# Editing a minibinder against a bacterial SRCR domain-containing protein

The target is an SRCR domain-containing protein from Gammaproteobacteria: MRYPDIEIYVKDVTFKQIEDWLKLHFKDVERKHIETKKSEARSHWLVDGSEVIGFGNAIGKYSSIWFKQNNSPWDTDLDCAHVACKELTTQVRCSNSSWEEGQGPESQWWRVVDGEEDMLIEWPEG

The starting binder has 66 residues: HLTADEIAQIIAEETVKLIRNPEDYLDKALEFRDKYSQKLAEFFHVHLSKLYRKKVNEEEAERLSQ

Predicted complex (target, then binder):
């Protein structure tokens, strides 16, 4: 099933590295200007006519990458995470798509590392 | 220091604002980081992300069923 948006969390990765990674998969990547005080905490890209939002260190050392309208080659967060962990050379985490169920803050997440089996973890309680 | 009751009240109030005045949840999470502890801001970020993504997924599923 194809998700209408995608959101993944990437460990210890800068907005520059995210931008370079986006350029591997999309034709037109443009970083939009935002208020100076927000530029370290958030990034906004226009990516082949759709929006991608970065949120720096959203959870600990993990920055989020949110494809607001999924125009990517990936159907799910997990599909995206598999590509990202390899290409950004880092641990990636994403929701197991259980957000419609009422859950506490320690819901289960996929932990994705290149060369290791995917595993469900409790996060952000870590 | 916030008590468990105070945390629950803040979450309830912010959830109501989100429903009535839809805004980018990341802007709200950034406001929480400025106002509250890093840990509480992380909790709110996840909660707000789940709310927005639930809404987007429900709207898409409804559109496709027509």
């Amino acid at each position: 099933m194809r998700y209408p948006d995608i959101e993944i969390y990437v460990k210890d990765v800068t907005f520059k590295q995210i931008e370079d990674w986006l350029k591997l998969h999309f034709k037109d990547v443009e970083r939009k200007h935002i208020e100076t005080k927000k530029s370290e905490a958030r990034s906004h890209w226009l990516v082949d006519g759709s929006e991608v939002i970065g949120f720096g260190n959203a959870i600990g050392k993990y920055s989020s990458i949110w494809f607001k309208q999924n125009n990517s080659p990936w159907d799910t967060d997990l599909d995206c995470a598999h590509v990202a962990c390899k290409e950004l050379t880092t641990q990636v985490r994403c929701s197991n798509s259980s957000w419609e169920e009422g859950q506490g803050p320690e819901s289960q997440w996929w932990r994705v590392v290149d060369g290791e089996e995917d595993m469900l973890i409790e996060w952000p309680e870590g | 220091h916030l008590t468990a009751d105070e945390i629950a009240q803040i979450i309830a109030e912010e959830t109501v604002k989100l429903i009535r005045n839809p805004e980018d949840y990341l802007d709200k999470a950034l406001e929480f980081r400025d106002k509250y502890s890093q840990k509480l801001a992380e909790f709110f970020h996840v909660h707000l992300s789940k709310l927005y993504r639930k809404k987007v997924n429900e709207e898409e599923a409804e559109r496709l069923s027509q």

The binder's second helix covers a hydrophobic patch on the target's strands, formed by Ile53, Phe55 and Trp66. Its third helix runs past the target's Ile59, Tyr9 and Trp109 to an acidic cluster of Asp5, Glu7 and Asp77. All structures and outcomes here are computed, and none has been confirmed by experiment.

1. What happens with V46I and K50H, where Val46 touches the target's Ile59, Trp109 and Pro124, and Lys50 its Trp99 and Ser107? Predicted binding is about the same, so the starting design stays. Both new side chains reach target Pro105, perhaps offsetting the lost hydrogen bond to Ser107.

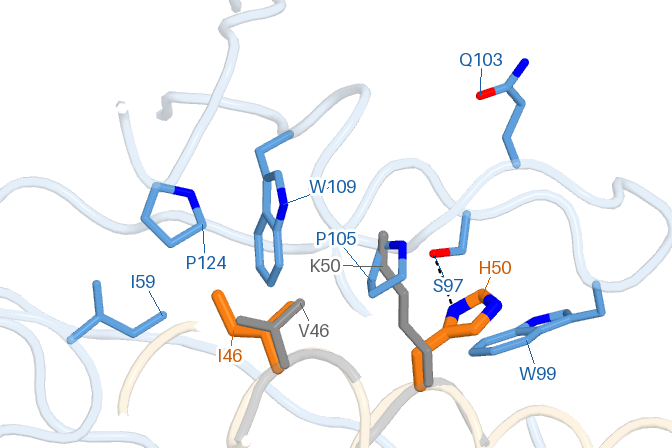
V46I and K50H near target Trp99, Pro105 and Trp109, with old side chains gray, new ones orange and target residues blue. The close-ups each come from a single predicted structure, whose polar contacts are dashed; the discussion ignores those that don't recur across predictions.

2. Is there room for V46W at that same spot, plus N57F beside the target's Pro4 and Trp99? Predicted binding is probably weaker. The phenylalanine gains neighbors, but the tryptophan loses target Ile59, so extra bulk may not mean a closer fit.

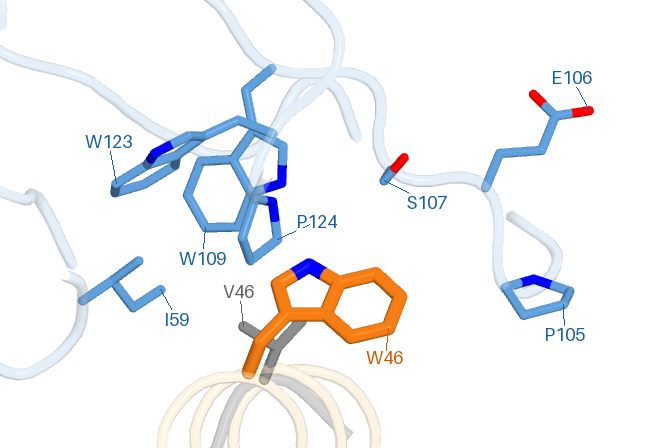
V46W near target Ile59, Trp109 and Pro124.

3. What does K54G do, removing a side chain that rests on the target's Trp99? It weakens predicted binding, and the binder cannot be placed reliably. Glycine probably both gives up that contact and loosens the helix.

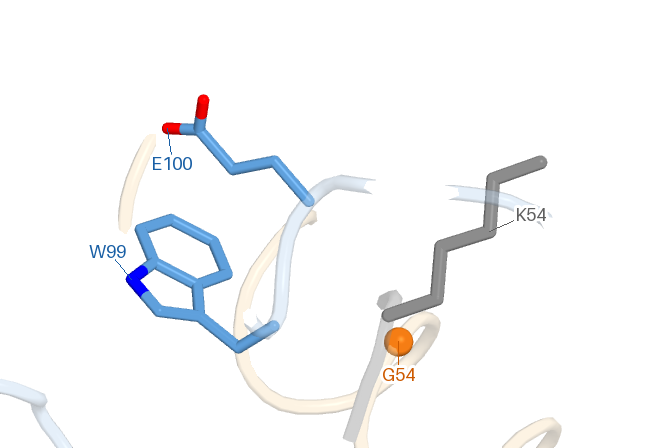
K54G near target Trp99 and Glu100.

4. How about E42W and E60M, when Glu42 touches the target's Ile59 and hydrogen-bonds to its Gly60 backbone, and Glu60 touches its Pro4? Binding is predicted to be weaker, with no dependable pose. Losing the backbone bond may matter, though the edits are not separated.

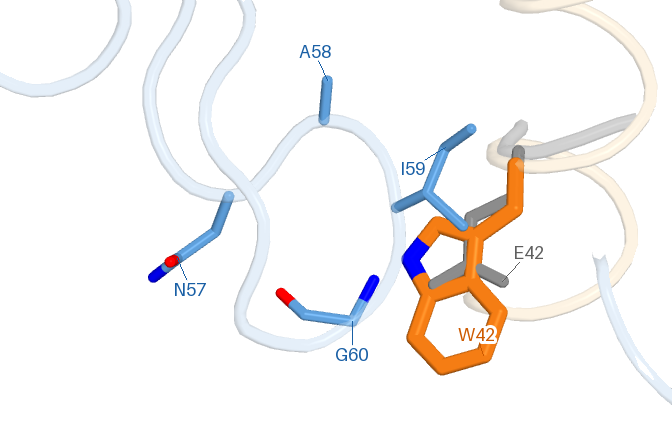
E42W near target Ile59 and Gly60.

5. What if E42L comes with R53M, replacing an arginine that forms salt bridges to the target's Asp5 and Asp77? Predicted binding is far weaker, and the binder's placement is uncertain. Methionine offers length without charge, likely leaving the acidic cluster without a partner.

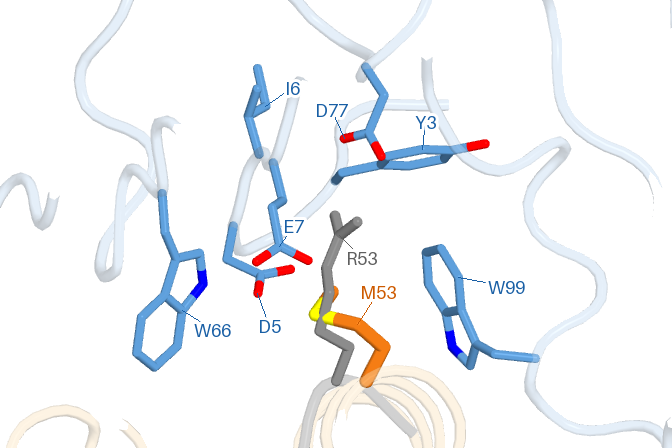
R53M, overlaid on the earlier pose, near target Asp5, Glu7 and Asp77.

6. What follows from D24E and F43K, where Asp24 grazes the target's Arg42 and Phe43 lies against its Pro105? Predicted binding is stronger, making this the best design so far. Glu24 has no lasting contact, Lys43 brushes the target's Pro124, Glu125 and Gly126, and binder Arg53 adds a salt bridge to target Glu7. Lysine may suit that acidic chain end, but either edit could be responsible.

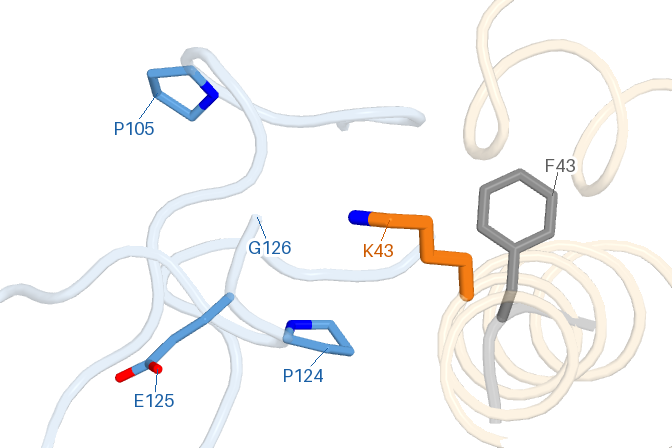
F43K near target Pro105, Pro124, Glu125 and Gly126.

7. Can a ring, through R53F, replace the arginine now paired with the target's Asp5, Glu7 and Asp77? This edit alone makes predicted binding far weaker and leaves the pose unresolved. A nonpolar ring presumably cannot satisfy those carboxylates.

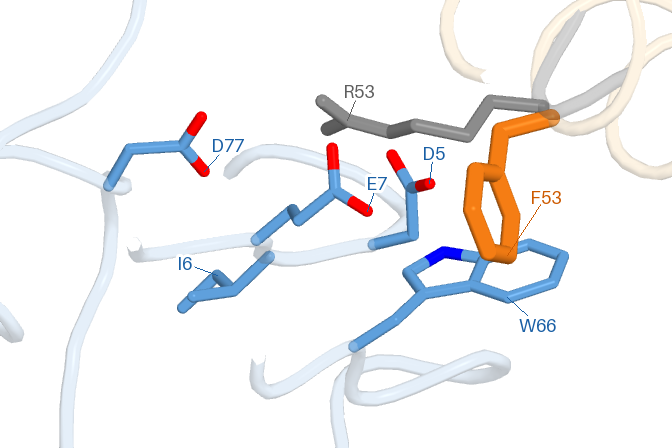
R53F, overlaid on the earlier pose, near target Asp5, Glu7 and Asp77.

8. What about amides, with R53N at the acidic cluster and D27N where Asp27 pairs with the target's Lys38 and Arg42? Far weaker binding is predicted, without a trustworthy pose. Asparagine can hydrogen-bond, but neutralizing both sets of salt bridges probably costs too much.

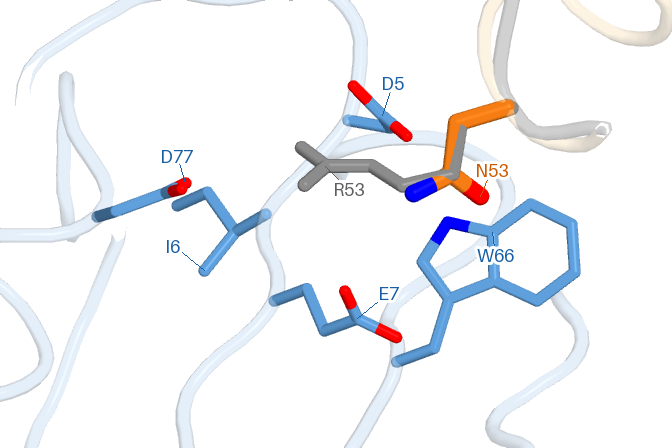
R53N, overlaid on the earlier pose, near target Asp5, Glu7 and Asp77.

9. How do E23D and H45E fare, when Glu23 bonds to the target's Arg42 and His44, and His45 to its Tyr9 while touching its Phe55, Ala58 and Ile59? Predicted binding is far stronger, and both edits carry forward. The binder shifts: Asp23 pairs with target Lys68, Pro22 meets target Trp66, and Tyr25 hydrogen-bonds to target Glu7, while binder Asp27 loses its salt bridges. Glu45 keeps the bond to target Tyr9 but sits near the like-charged Glu7. The new seating may outweigh that repulsion, though neither edit is tested alone.

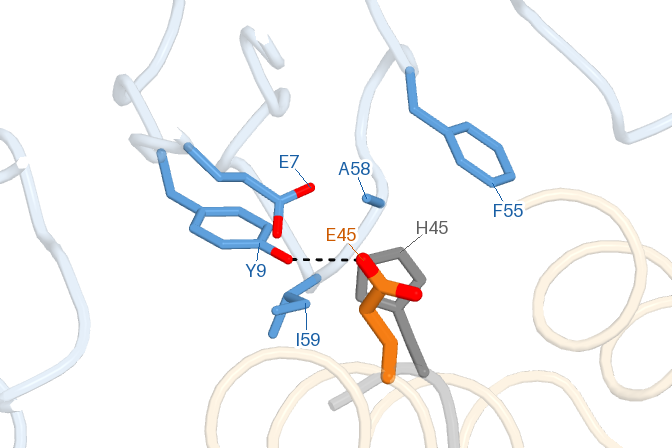
H45E near target Glu7, Tyr9 and Ile59.

10. What comes of K54E and A61L, with Lys54 now skimming the target's Ser97 and Ser98, and Ala61 against its Trp99? The result is far weaker predicted binding and no settled pose. Another acid may be unwelcome near this acidic surface, or leucine may crowd the tryptophan.

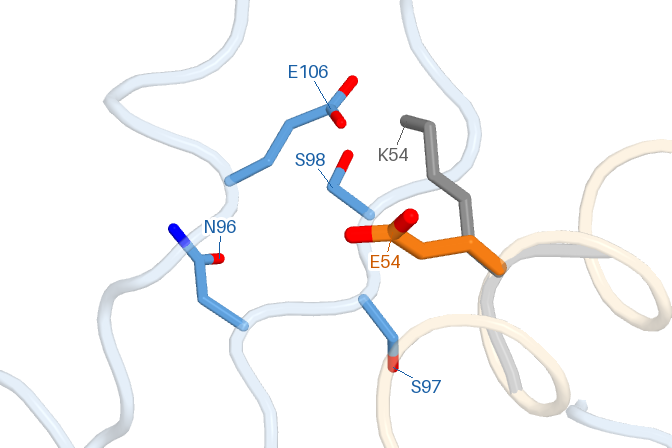
K54E, overlaid on the earlier pose, near target Ser97, Ser98 and Glu106.

11. Do D34K and E58L matter, given that Asp34 has no stable contact and Glu58 leans on the target's Trp99? Predicted binding becomes far weaker. Neither new residue holds the target, and the binder moves, losing its links to target Trp66, Lys68 and Glu7 from round 9. The local contacts do not explain that movement.

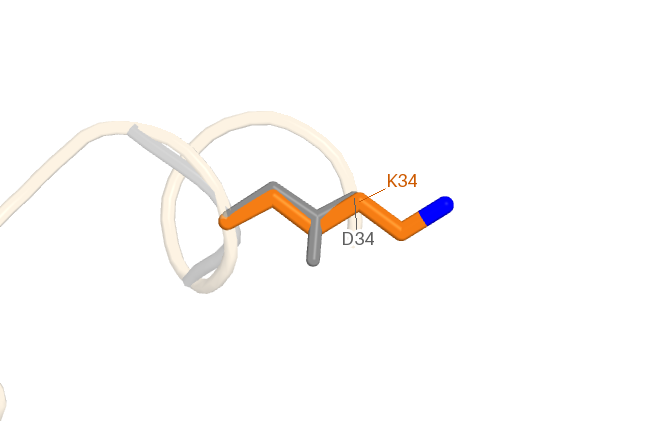
D34K, with the old binder overlaid on the new pose and no target residue near enough to draw.

12. What if R53N at the acidic cluster joins R33I, where Arg33 lies on the target's Phe55 and bonds to its Ala58 backbone? Predicted binding is far weaker, and no reliable arrangement emerges. Losing the charge at binder position 53 could suffice, so isoleucine's effect remains unknown.

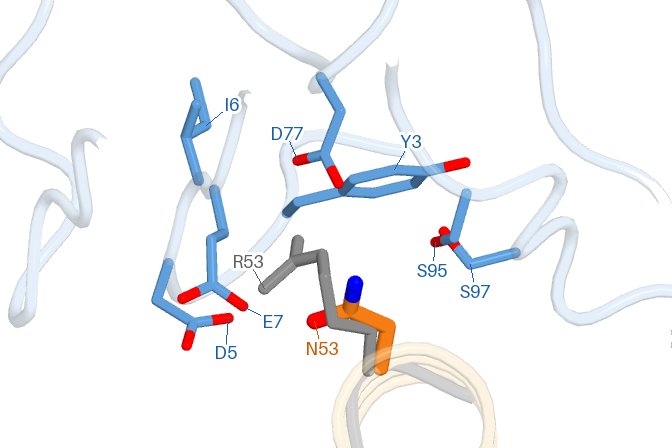
R53N, overlaid on the earlier pose, near target Asp5, Asp77 and Ser95.

13. Would leucines serve, with R53L at the target's Asp5 and Asp77 and E58L at its Trp99? They give far weaker predicted binding and an uncertain placement. Both positions also changed in earlier setbacks, so each may contribute, with the lost salt bridges the clearest suspect.

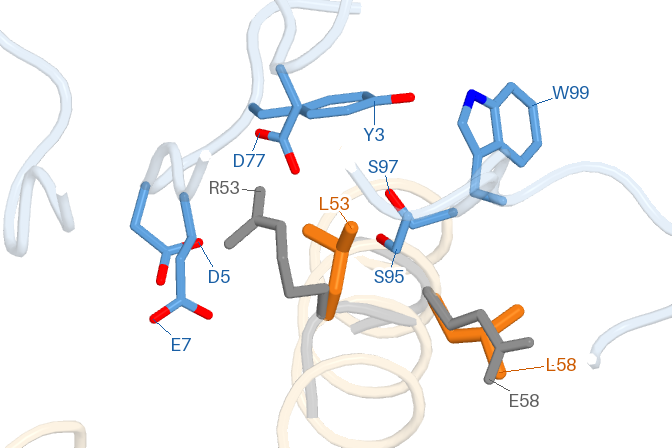
R53L and E58L, overlaid on the earlier pose, near target Asp5, Asp77 and Trp99.

14. What do Y25F and L26F change, where Tyr25 bonds to the target's Glu7 and touches its Trp66, and Leu26 just reaches its His44, Ile53 and Trp66? Binding is predicted to be far weaker. Both rings settle on target Phe55 in a shifted pose, and binder Asp23 trades target Lys68 for Arg42. The missing hydroxyl, the added bulk or both may unseat the helix.

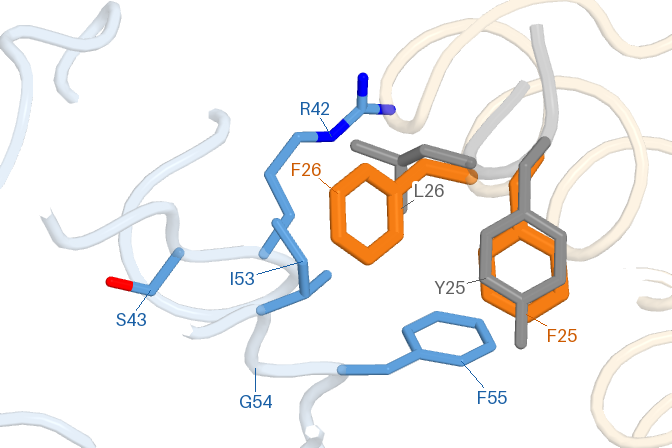
Y25F and L26F near target Arg42, Ile53 and Phe55, with the old binder overlaid on the new pose.

15. What does A29L do to a position with no consistent target contact? It strengthens predicted binding and joins the best design so far. Leu29 reaches target Phe55, and binder Leu26 now rests against target Ile53 and Trp66. The longer side chain likely fills a gap over the hydrophobic patch.

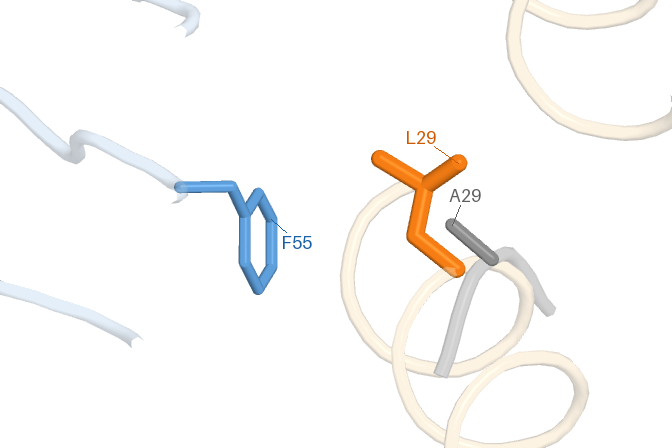
A29L near target Phe55.

16. How does S49E fare, where Ser49 hydrogen-bonds to the target's Glu7 and Tyr9? Predicted binding is far weaker, with the pose in doubt. Glutamate is probably too long here, and it would face target Glu7 with a like charge in place of a hydrogen-bond donor.

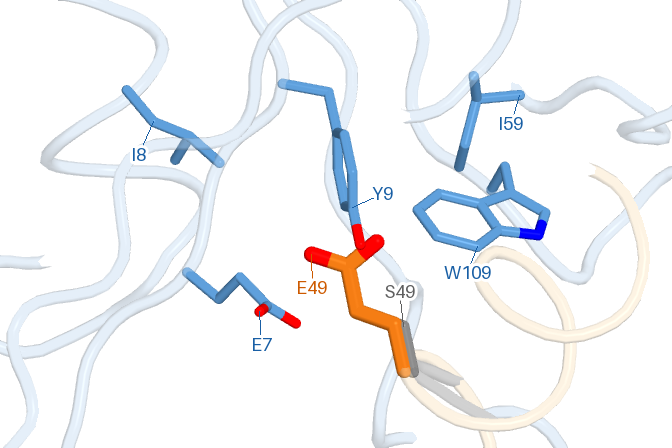
S49E, overlaid on the earlier pose, near target Glu7 and Tyr9.

17. What of L26V and K50L, when Leu26 covers the target's Ile53, Phe55 and Trp66, and Lys50 bonds to its Gln108 and lies along its Trp109? Together they make predicted binding far weaker and the placement unreliable. Valine may fall short of the patch, and leucine's side chain cannot supply the hydrogen bond.

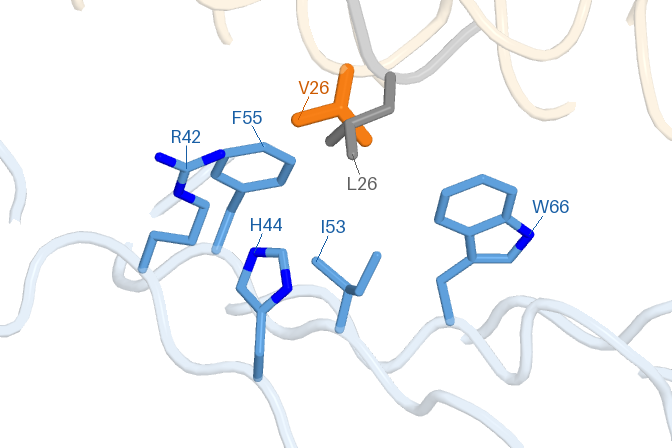
L26V, overlaid on the earlier pose, near target Ile53, Phe55 and Trp66.

18. What happens with R53H and A61I, where Arg53 bridges the target's Asp5 and Asp77, and Ala61 touches its Met1? Predicted binding is far weaker. Ile61 still touches target Met1, and His53 hydrogen-bonds to target Asp5 and Glu7, but the salt bridges disappear. Shorter and mostly neutral, histidine seems a poor substitute.

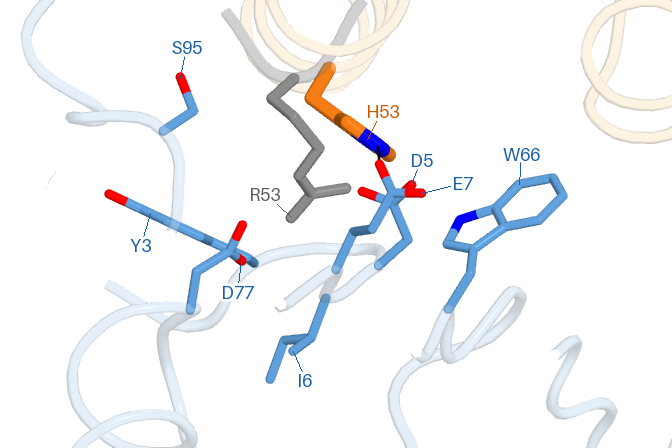
R53H near target Asp5, Glu7 and Asp77.

The best design overall comes from round 15 and carries E23D, D24E, A29L, F43K and H45E, with far stronger predicted binding than the start: HLTADEIAQIIAEETVKLIRNPDEYLDKLLEFRDKYSQKLAEKFEVHLSKLYRKKVNEEEAERLSQ

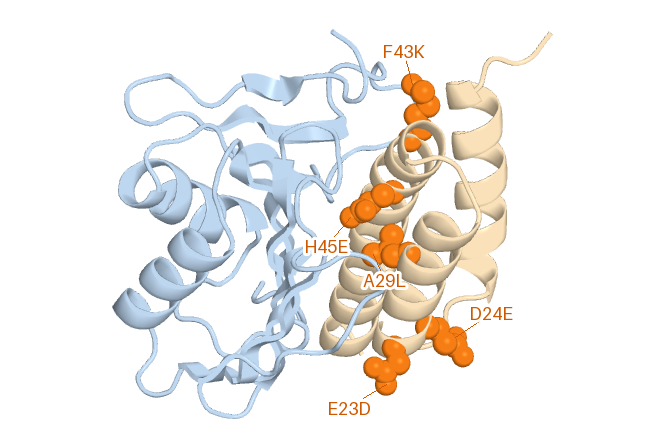
The final complex, with the target pale blue, the binder pale orange and side chains that differ from the start as orange spheres.

So what does this target want? The predictions favor arginine at binder position 53, reaching the target's Asp5 and Asp77; every variant without it fares far worse. Nearby, they favor a small hydrogen-bonding serine at 49 and, less certainly, tyrosine at 25, both engaging target Glu7. Over the target's Ile53, Phe55 and Trp66, they favor leucines at binder positions 26 and 29.

Binder Asp23 with Glu45, and Glu24 with Lys43, are favored as pairs, while a medium hydrophobic residue appears sufficient at 46. The predictions argue against glutamate at 49, glycine at 54 and, in the combinations tried, hydrophobic replacements for the binder's Glu42, Lys50 and Glu58.